Student: Which surface of the target does this nanobody cover?

Tutor: The target is a DUF3225 domain-containing protein from an unclassified Pantoea. The nanobody covers a patch of strands and adjoining loops, where prolines and a phenylalanine lie among small polar residues and aspartates.

Student: The target sequence is: MIMNDPKTVREITDIVKAYDKALIENDLDAINAFFLNSEEIVRYGPNENLYGAKAIAAFRAARPAGPKPRSVTAIHVIVTGKDHAIAHTEFFTPDSDKCGRQTQCWSRFPDGWKIIGAHVSYIS

The starting nanobody is: QVQLQESGGGLVQPGGSLRLSCAASGSTSNIVRMGWYRQAPGKQRELVAAIVDNGITGYADSVKGRFTISRDNAKNTVYLQMNSLKPEDTAVYYCTARKANDLEPYWGQGTQVTVSS

How are replacements compared?

Tutor: Each candidate is set against the reference, the best design up to that point. Structures and binding outcomes alike are computed, not measured. Numbering runs sequentially along each chain, without an antibody scheme.

Student: What does G58M do in CDR2?

Tutor: It is predicted to bind much more weakly. The binder's Gly58 only grazes target Pro94, and with methionine no reliable complex emerges. There may be too little room for a long side chain, so glycine stays.

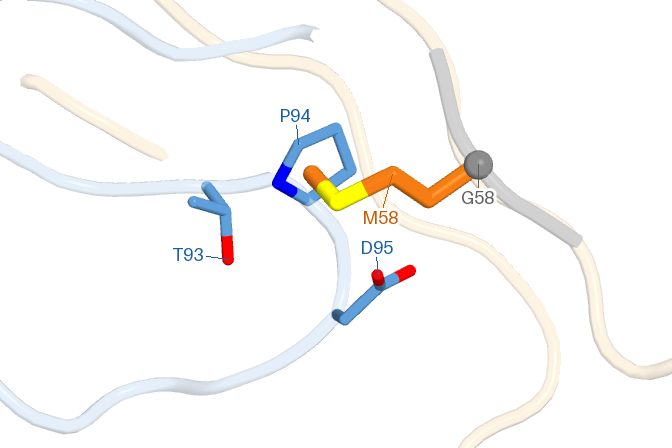
G58M overlaid on the reference pose near target Thr93, Pro94 and Asp95, with the old side chain gray, the new one orange and target residues blue. Here and below, any dashes link polar atoms that lie close in one sampled model; the description keeps to bonds found in a majority of the models.

Student: And D53Y, in the same loop?

Tutor: The modelled interaction gets far weaker. The binder's Asp53 hydrogen-bonds to target Ser71, whereas the tyrosine candidate has no dependable placement. A bulky ring probably cannot stand in for a short carboxylate accepting that bond.

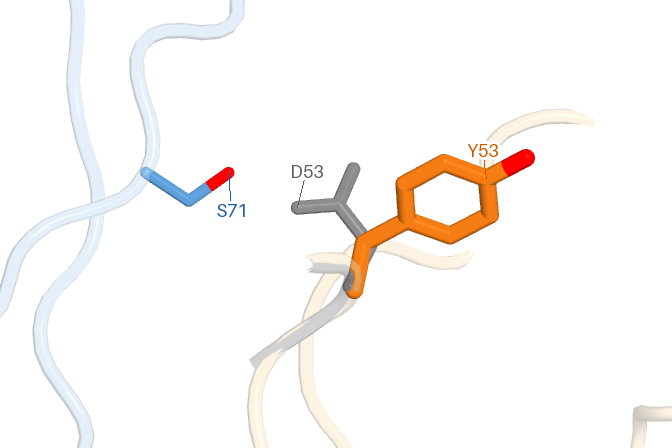
D53Y laid onto the reference pose beside target Ser71.

Student: What about R33V in CDR1?

Tutor: That is expected to reduce affinity sharply. The binder's Arg33 hydrogen-bonds to the backbone of target Thr93, Pro94 and Ser96, and lies against Ser96 and Asp97. Valine has neither the reach nor the side-chain donors, which may explain why its pose is unresolved.

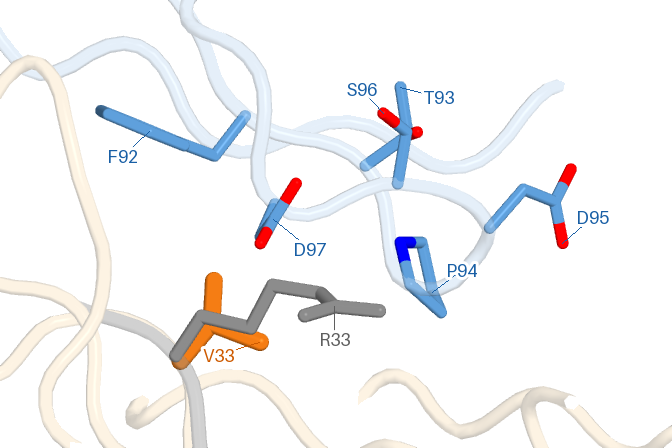
R33V overlaid on the reference pose, with target Phe92 through Asp97.

Student: How does I56F in CDR2 fare?

Tutor: It is predicted to bind much more tightly. Isoleucine touches target Pro69 and Pro94; phenylalanine keeps Pro69, leaves Pro94 and reaches Ile24 on a helix. The flat ring appears to suit this nonpolar pairing of proline and isoleucine. This candidate becomes the reference.

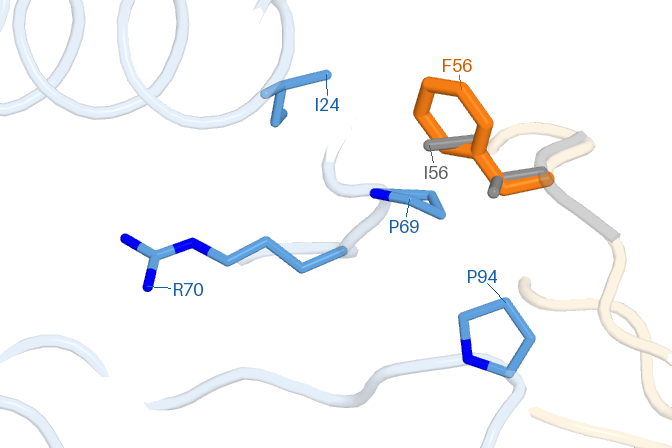
I56F with target Ile24, Pro69, Arg70 and Pro94.

Student: What happens with V32W in CDR1?

Tutor: The candidate is predicted to bind far worse. The binder's Val32 rests against target Thr73 and Phe92, but tryptophan yields no trustworthy arrangement. Its double ring is probably too large for a spot that a compact side chain already fills.

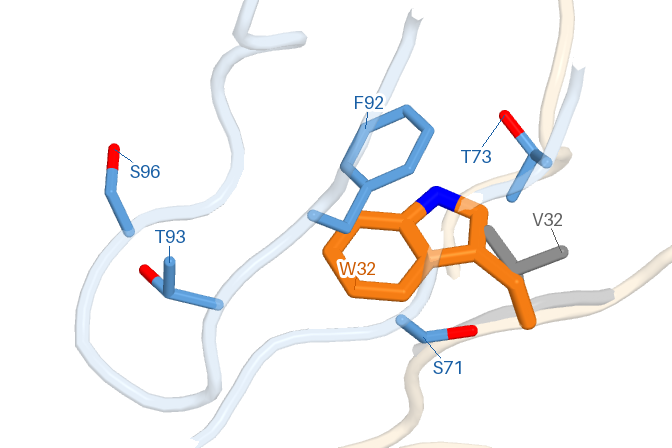
V32W placed on the reference pose near target Ser71, Thr73, Phe92, Thr93 and Ser96.

Student: And R98K in CDR3?

Tutor: The modelled interaction gets stronger. Arginine contacts target Phe92 and hydrogen-bonds to the backbone of Asp97. Lysine gives up that bond and packs against both residues. Its slimmer chain may fit better while keeping a positive charge near the aspartate. The reference now carries I56F/R98K.

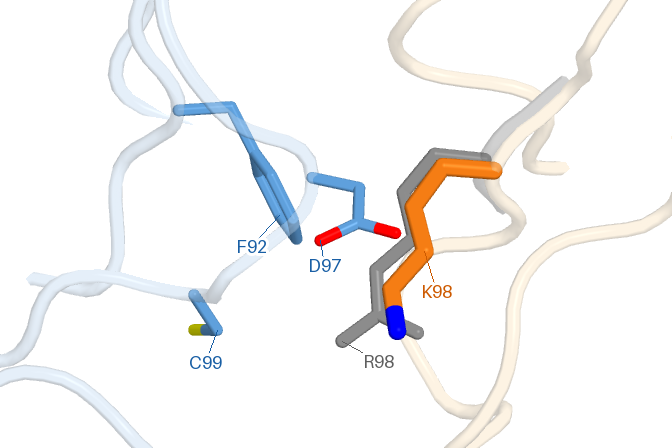
R98K with target Phe92, Asp97 and Cys99.

Student: What does N54T do in CDR2?

Tutor: It is predicted to bind more weakly. The binder's Asn54 hydrogen-bonds to the backbone of target Arg70 and touches Ser71. Threonine retains only the Ser71 contact, presumably because its hydroxyl cannot reach as far as the amide. Asparagine stays.

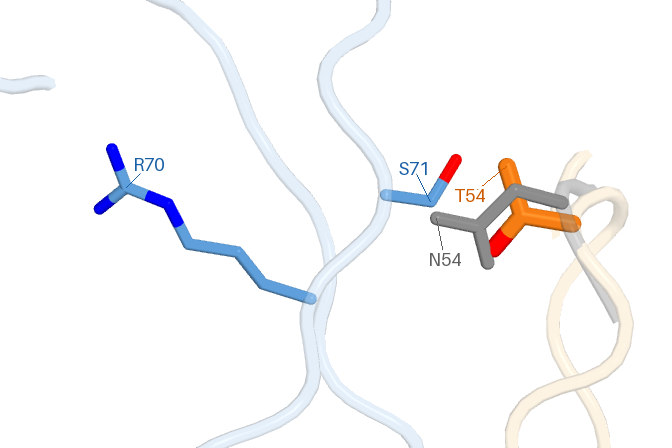
N54T beside target Arg70 and Ser71.

Student: How about F56W?

Tutor: A large drop in affinity is expected. Phenylalanine sits against target Ile24 and Pro69, while tryptophan leaves the binding pose uncertain. The site seems to accommodate a single ring more readily than the broader indole, so Phe56 remains.

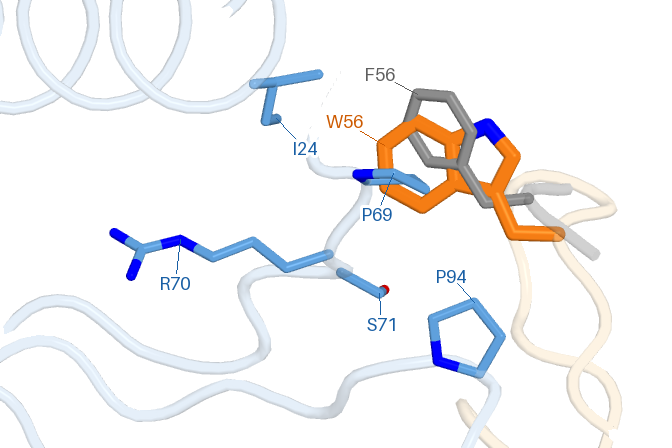
F56W with target Ile24, Pro69, Arg70, Ser71 and Pro94.

Student: What is the result of R33Y?

Tutor: It is predicted to bind much worse, and no convincing complex forms in the model. Tyrosine can donate a hydrogen bond, but its rigid ring and lone hydroxyl probably cannot reproduce arginine's hold on the backbone of target Thr93, Pro94 and Ser96.

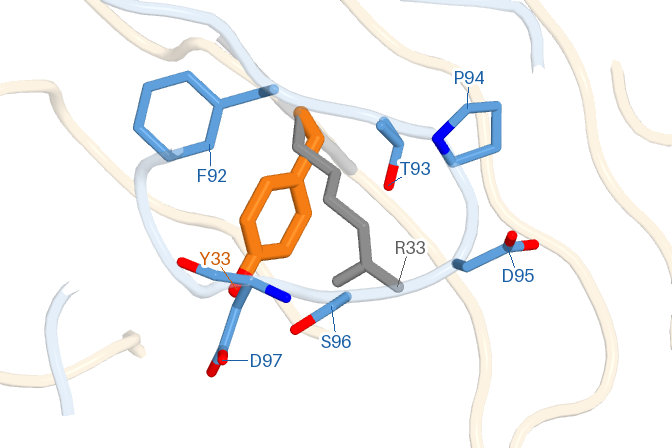
R33Y overlaid on the reference pose alongside target Phe92 through Asp97.

Student: And R33T?

Tutor: Here too the modelled interaction gets much weaker, with no settled pose. Threonine is polar but short and uncharged, so it likely cannot reach the target backbone that Arg33 bonds to. Polarity alone does not seem sufficient.

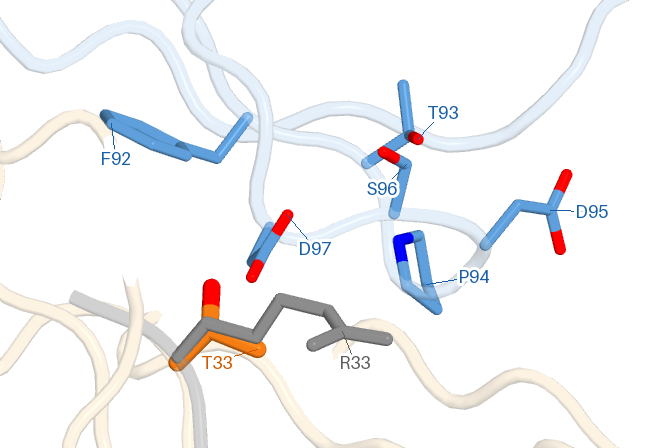
R33T laid onto the reference pose, with target Phe92 through Asp97.

Student: What about V52L in CDR2?

Tutor: It is expected to enhance affinity. Valine contacts target Ser71, Phe92, Thr93 and Pro94. Leucine trades Phe92 for Arg70 and keeps the others, while the binder's Ala100 gains contact with target Thr73. The longer aliphatic chain may fill the space better, though a small shift of the whole binder could contribute. V52L joins the reference.

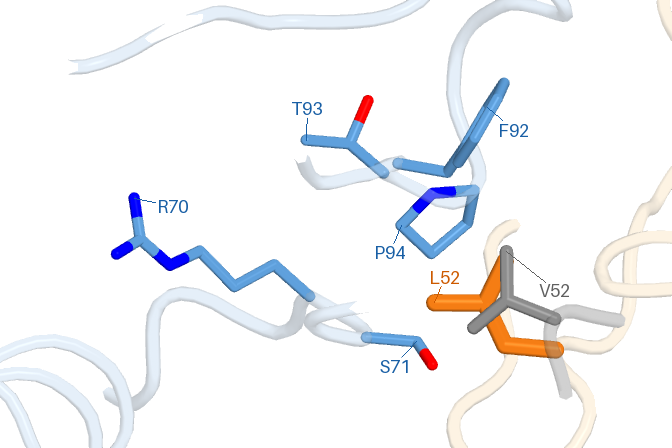
V52L among target Arg70, Ser71, Phe92, Thr93 and Pro94.

Student: What does F56I do in this background?

Tutor: It is predicted to bind worse. Isoleucine returns to target Pro69 and Pro94 and loses Ile24. The binder's Leu103 picks up target Ile123, but this does not make up the difference. The reversal supports the idea that reaching Ile24 matters, and phenylalanine is kept.

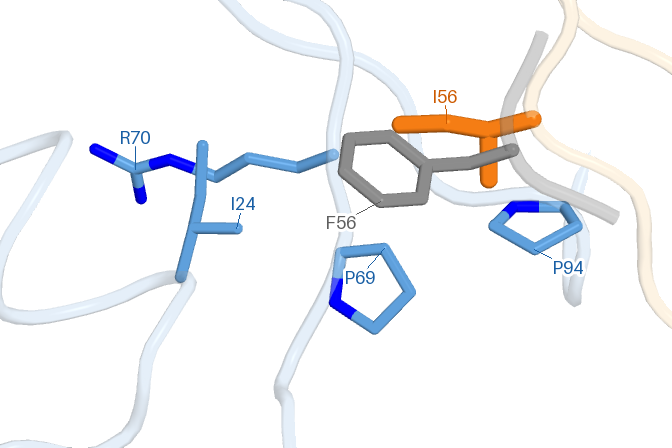
F56I with target Ile24, Pro69, Arg70 and Pro94.

Student: How does L52Y turn out?

Tutor: The candidate is predicted to bind far more weakly. Leucine nestles among target Arg70, Ser71, Thr93 and Pro94, whereas tyrosine gives no credible placement. This space apparently takes a modest step up from valine but not a long, rigid aromatic group.

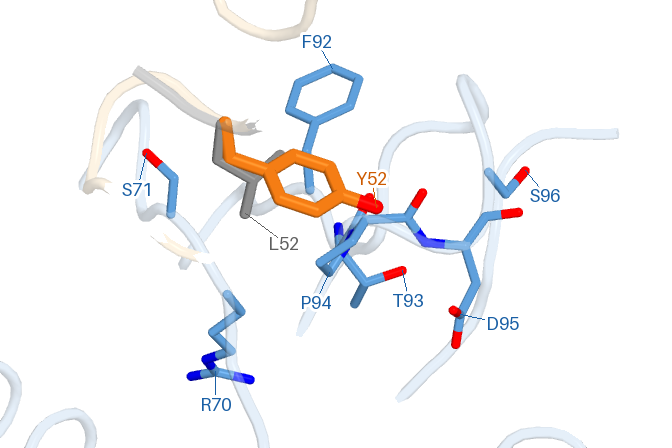
L52Y placed on the reference pose near target Arg70, Ser71 and Phe92 through Ser96.

Student: And R33L?

Tutor: It is expected to reduce affinity greatly. In the current reference, Arg33 bonds to the backbone of target Pro94 and Ser96 and packs against Ser96 and Asp97. Leucine merely brushes Thr93, Pro94 and Ser96, although the binder's Leu52 gains target Phe92. As with valine, tyrosine and threonine, the likely problem is losing a long, charged donor.

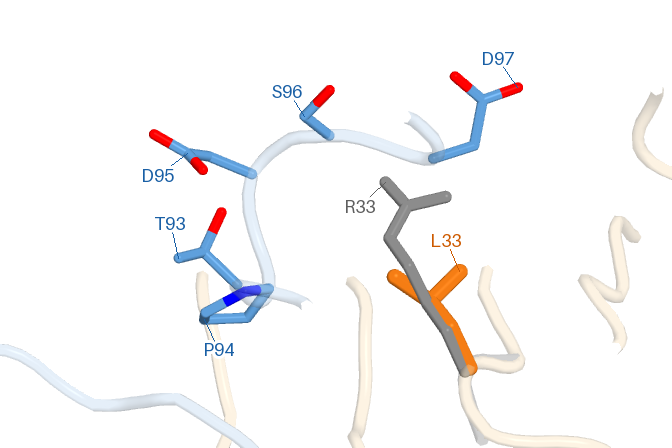
R33L beside target Thr93 through Asp97.

Student: What happens with K98H?

Tutor: The modelled interaction gets weaker. Histidine keeps target Phe92 and replaces lysine's packing on Asp97 with a hydrogen bond to its backbone. Elsewhere, the binder's Arg33 gains a bond to the backbone of target Thr93, Leu52 gains target Phe92, and Asn54 loses target Ser71.

Student: Why would extra hydrogen bonds not help?

Tutor: The contacts do not settle that. Arginine makes the same kind of bond to Asp97 and also trails lysine, so a slim, flexible chain may matter more here. Lys98 stays.

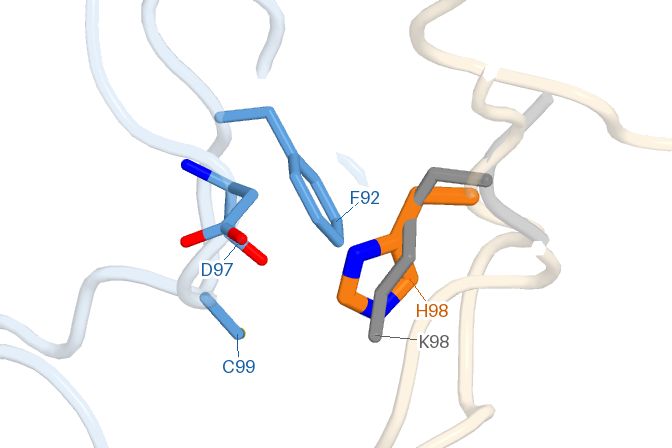
K98H with target Phe92, Asp97 and Cys99.

Student: And K98P?

Tutor: It is predicted to bind much more weakly. Proline touches target Phe92 but loses Asp97. The binder's Arg33 gains target Phe92 and a bond to the Thr93 backbone, Phe56 gains target Pro67, and Asn54 loses target Ser71. Proline lacks lysine's reach and charge and may also distort the base of CDR3, so it is not kept.

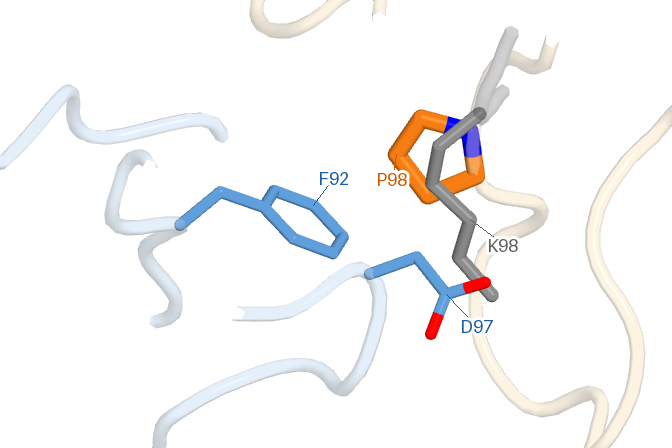
K98P beside target Phe92 and Asp97.

Student: Which design comes out best overall?

Tutor: The one carrying V52L/I56F/R98K. It has a confidently modelled interface and is predicted to bind much more tightly than the starting nanobody.

Its sequence is: QVQLQESGGGLVQPGGSLRLSCAASGSTSNIVRMGWYRQAPGKQRELVAAILDNGFTGYADSVKGRFTISRDNAKNTVYLQMNSLKPEDTAVYYCTAKKANDLEPYWGQGTQVTVSS

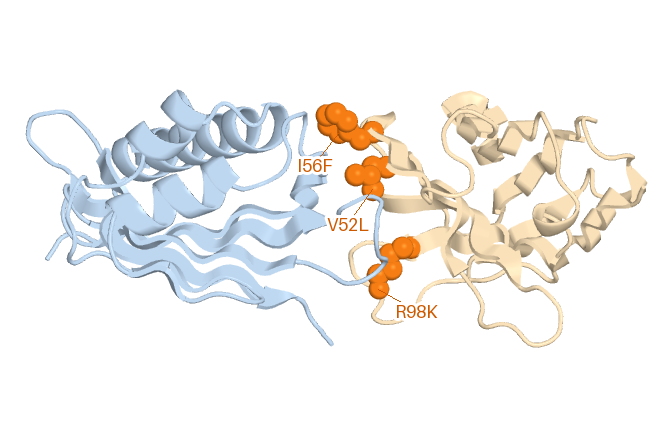
The whole final complex, with the target pale blue, the binder pale orange and the side chains that differ from the start as orange spheres.

Student: So what does this target want from a binder?

Tutor: The predictions favor arginine at binder position 33, bonding to the backbone of the target loop at Pro94 and Ser96. They also favor Asp53 and Asn54, whose short polar side chains bond to target Ser71 and the Arg70 backbone.

Around these, fit appears to matter more than bulk. The preferred binder residues are phenylalanine at 56 against target Ile24 and Pro69, leucine at 52 between the target stretches Arg70–Ser71 and Thr93–Pro94, and compact valine at 32 against target Thr73 and Phe92. At 98, lysine lying along target Phe92 and Asp97 does best. The binder's Leu47, Ala50, Ala100 and Pro105 add contacts, but their alternatives are untested.

The predictions argue against replacing Arg33, shortening Asn54 to threonine, or putting histidine or proline at 98. They also disfavor oversized side chains: tryptophan at 32 or 56, tyrosine at 52 or 53, and methionine in place of Gly58.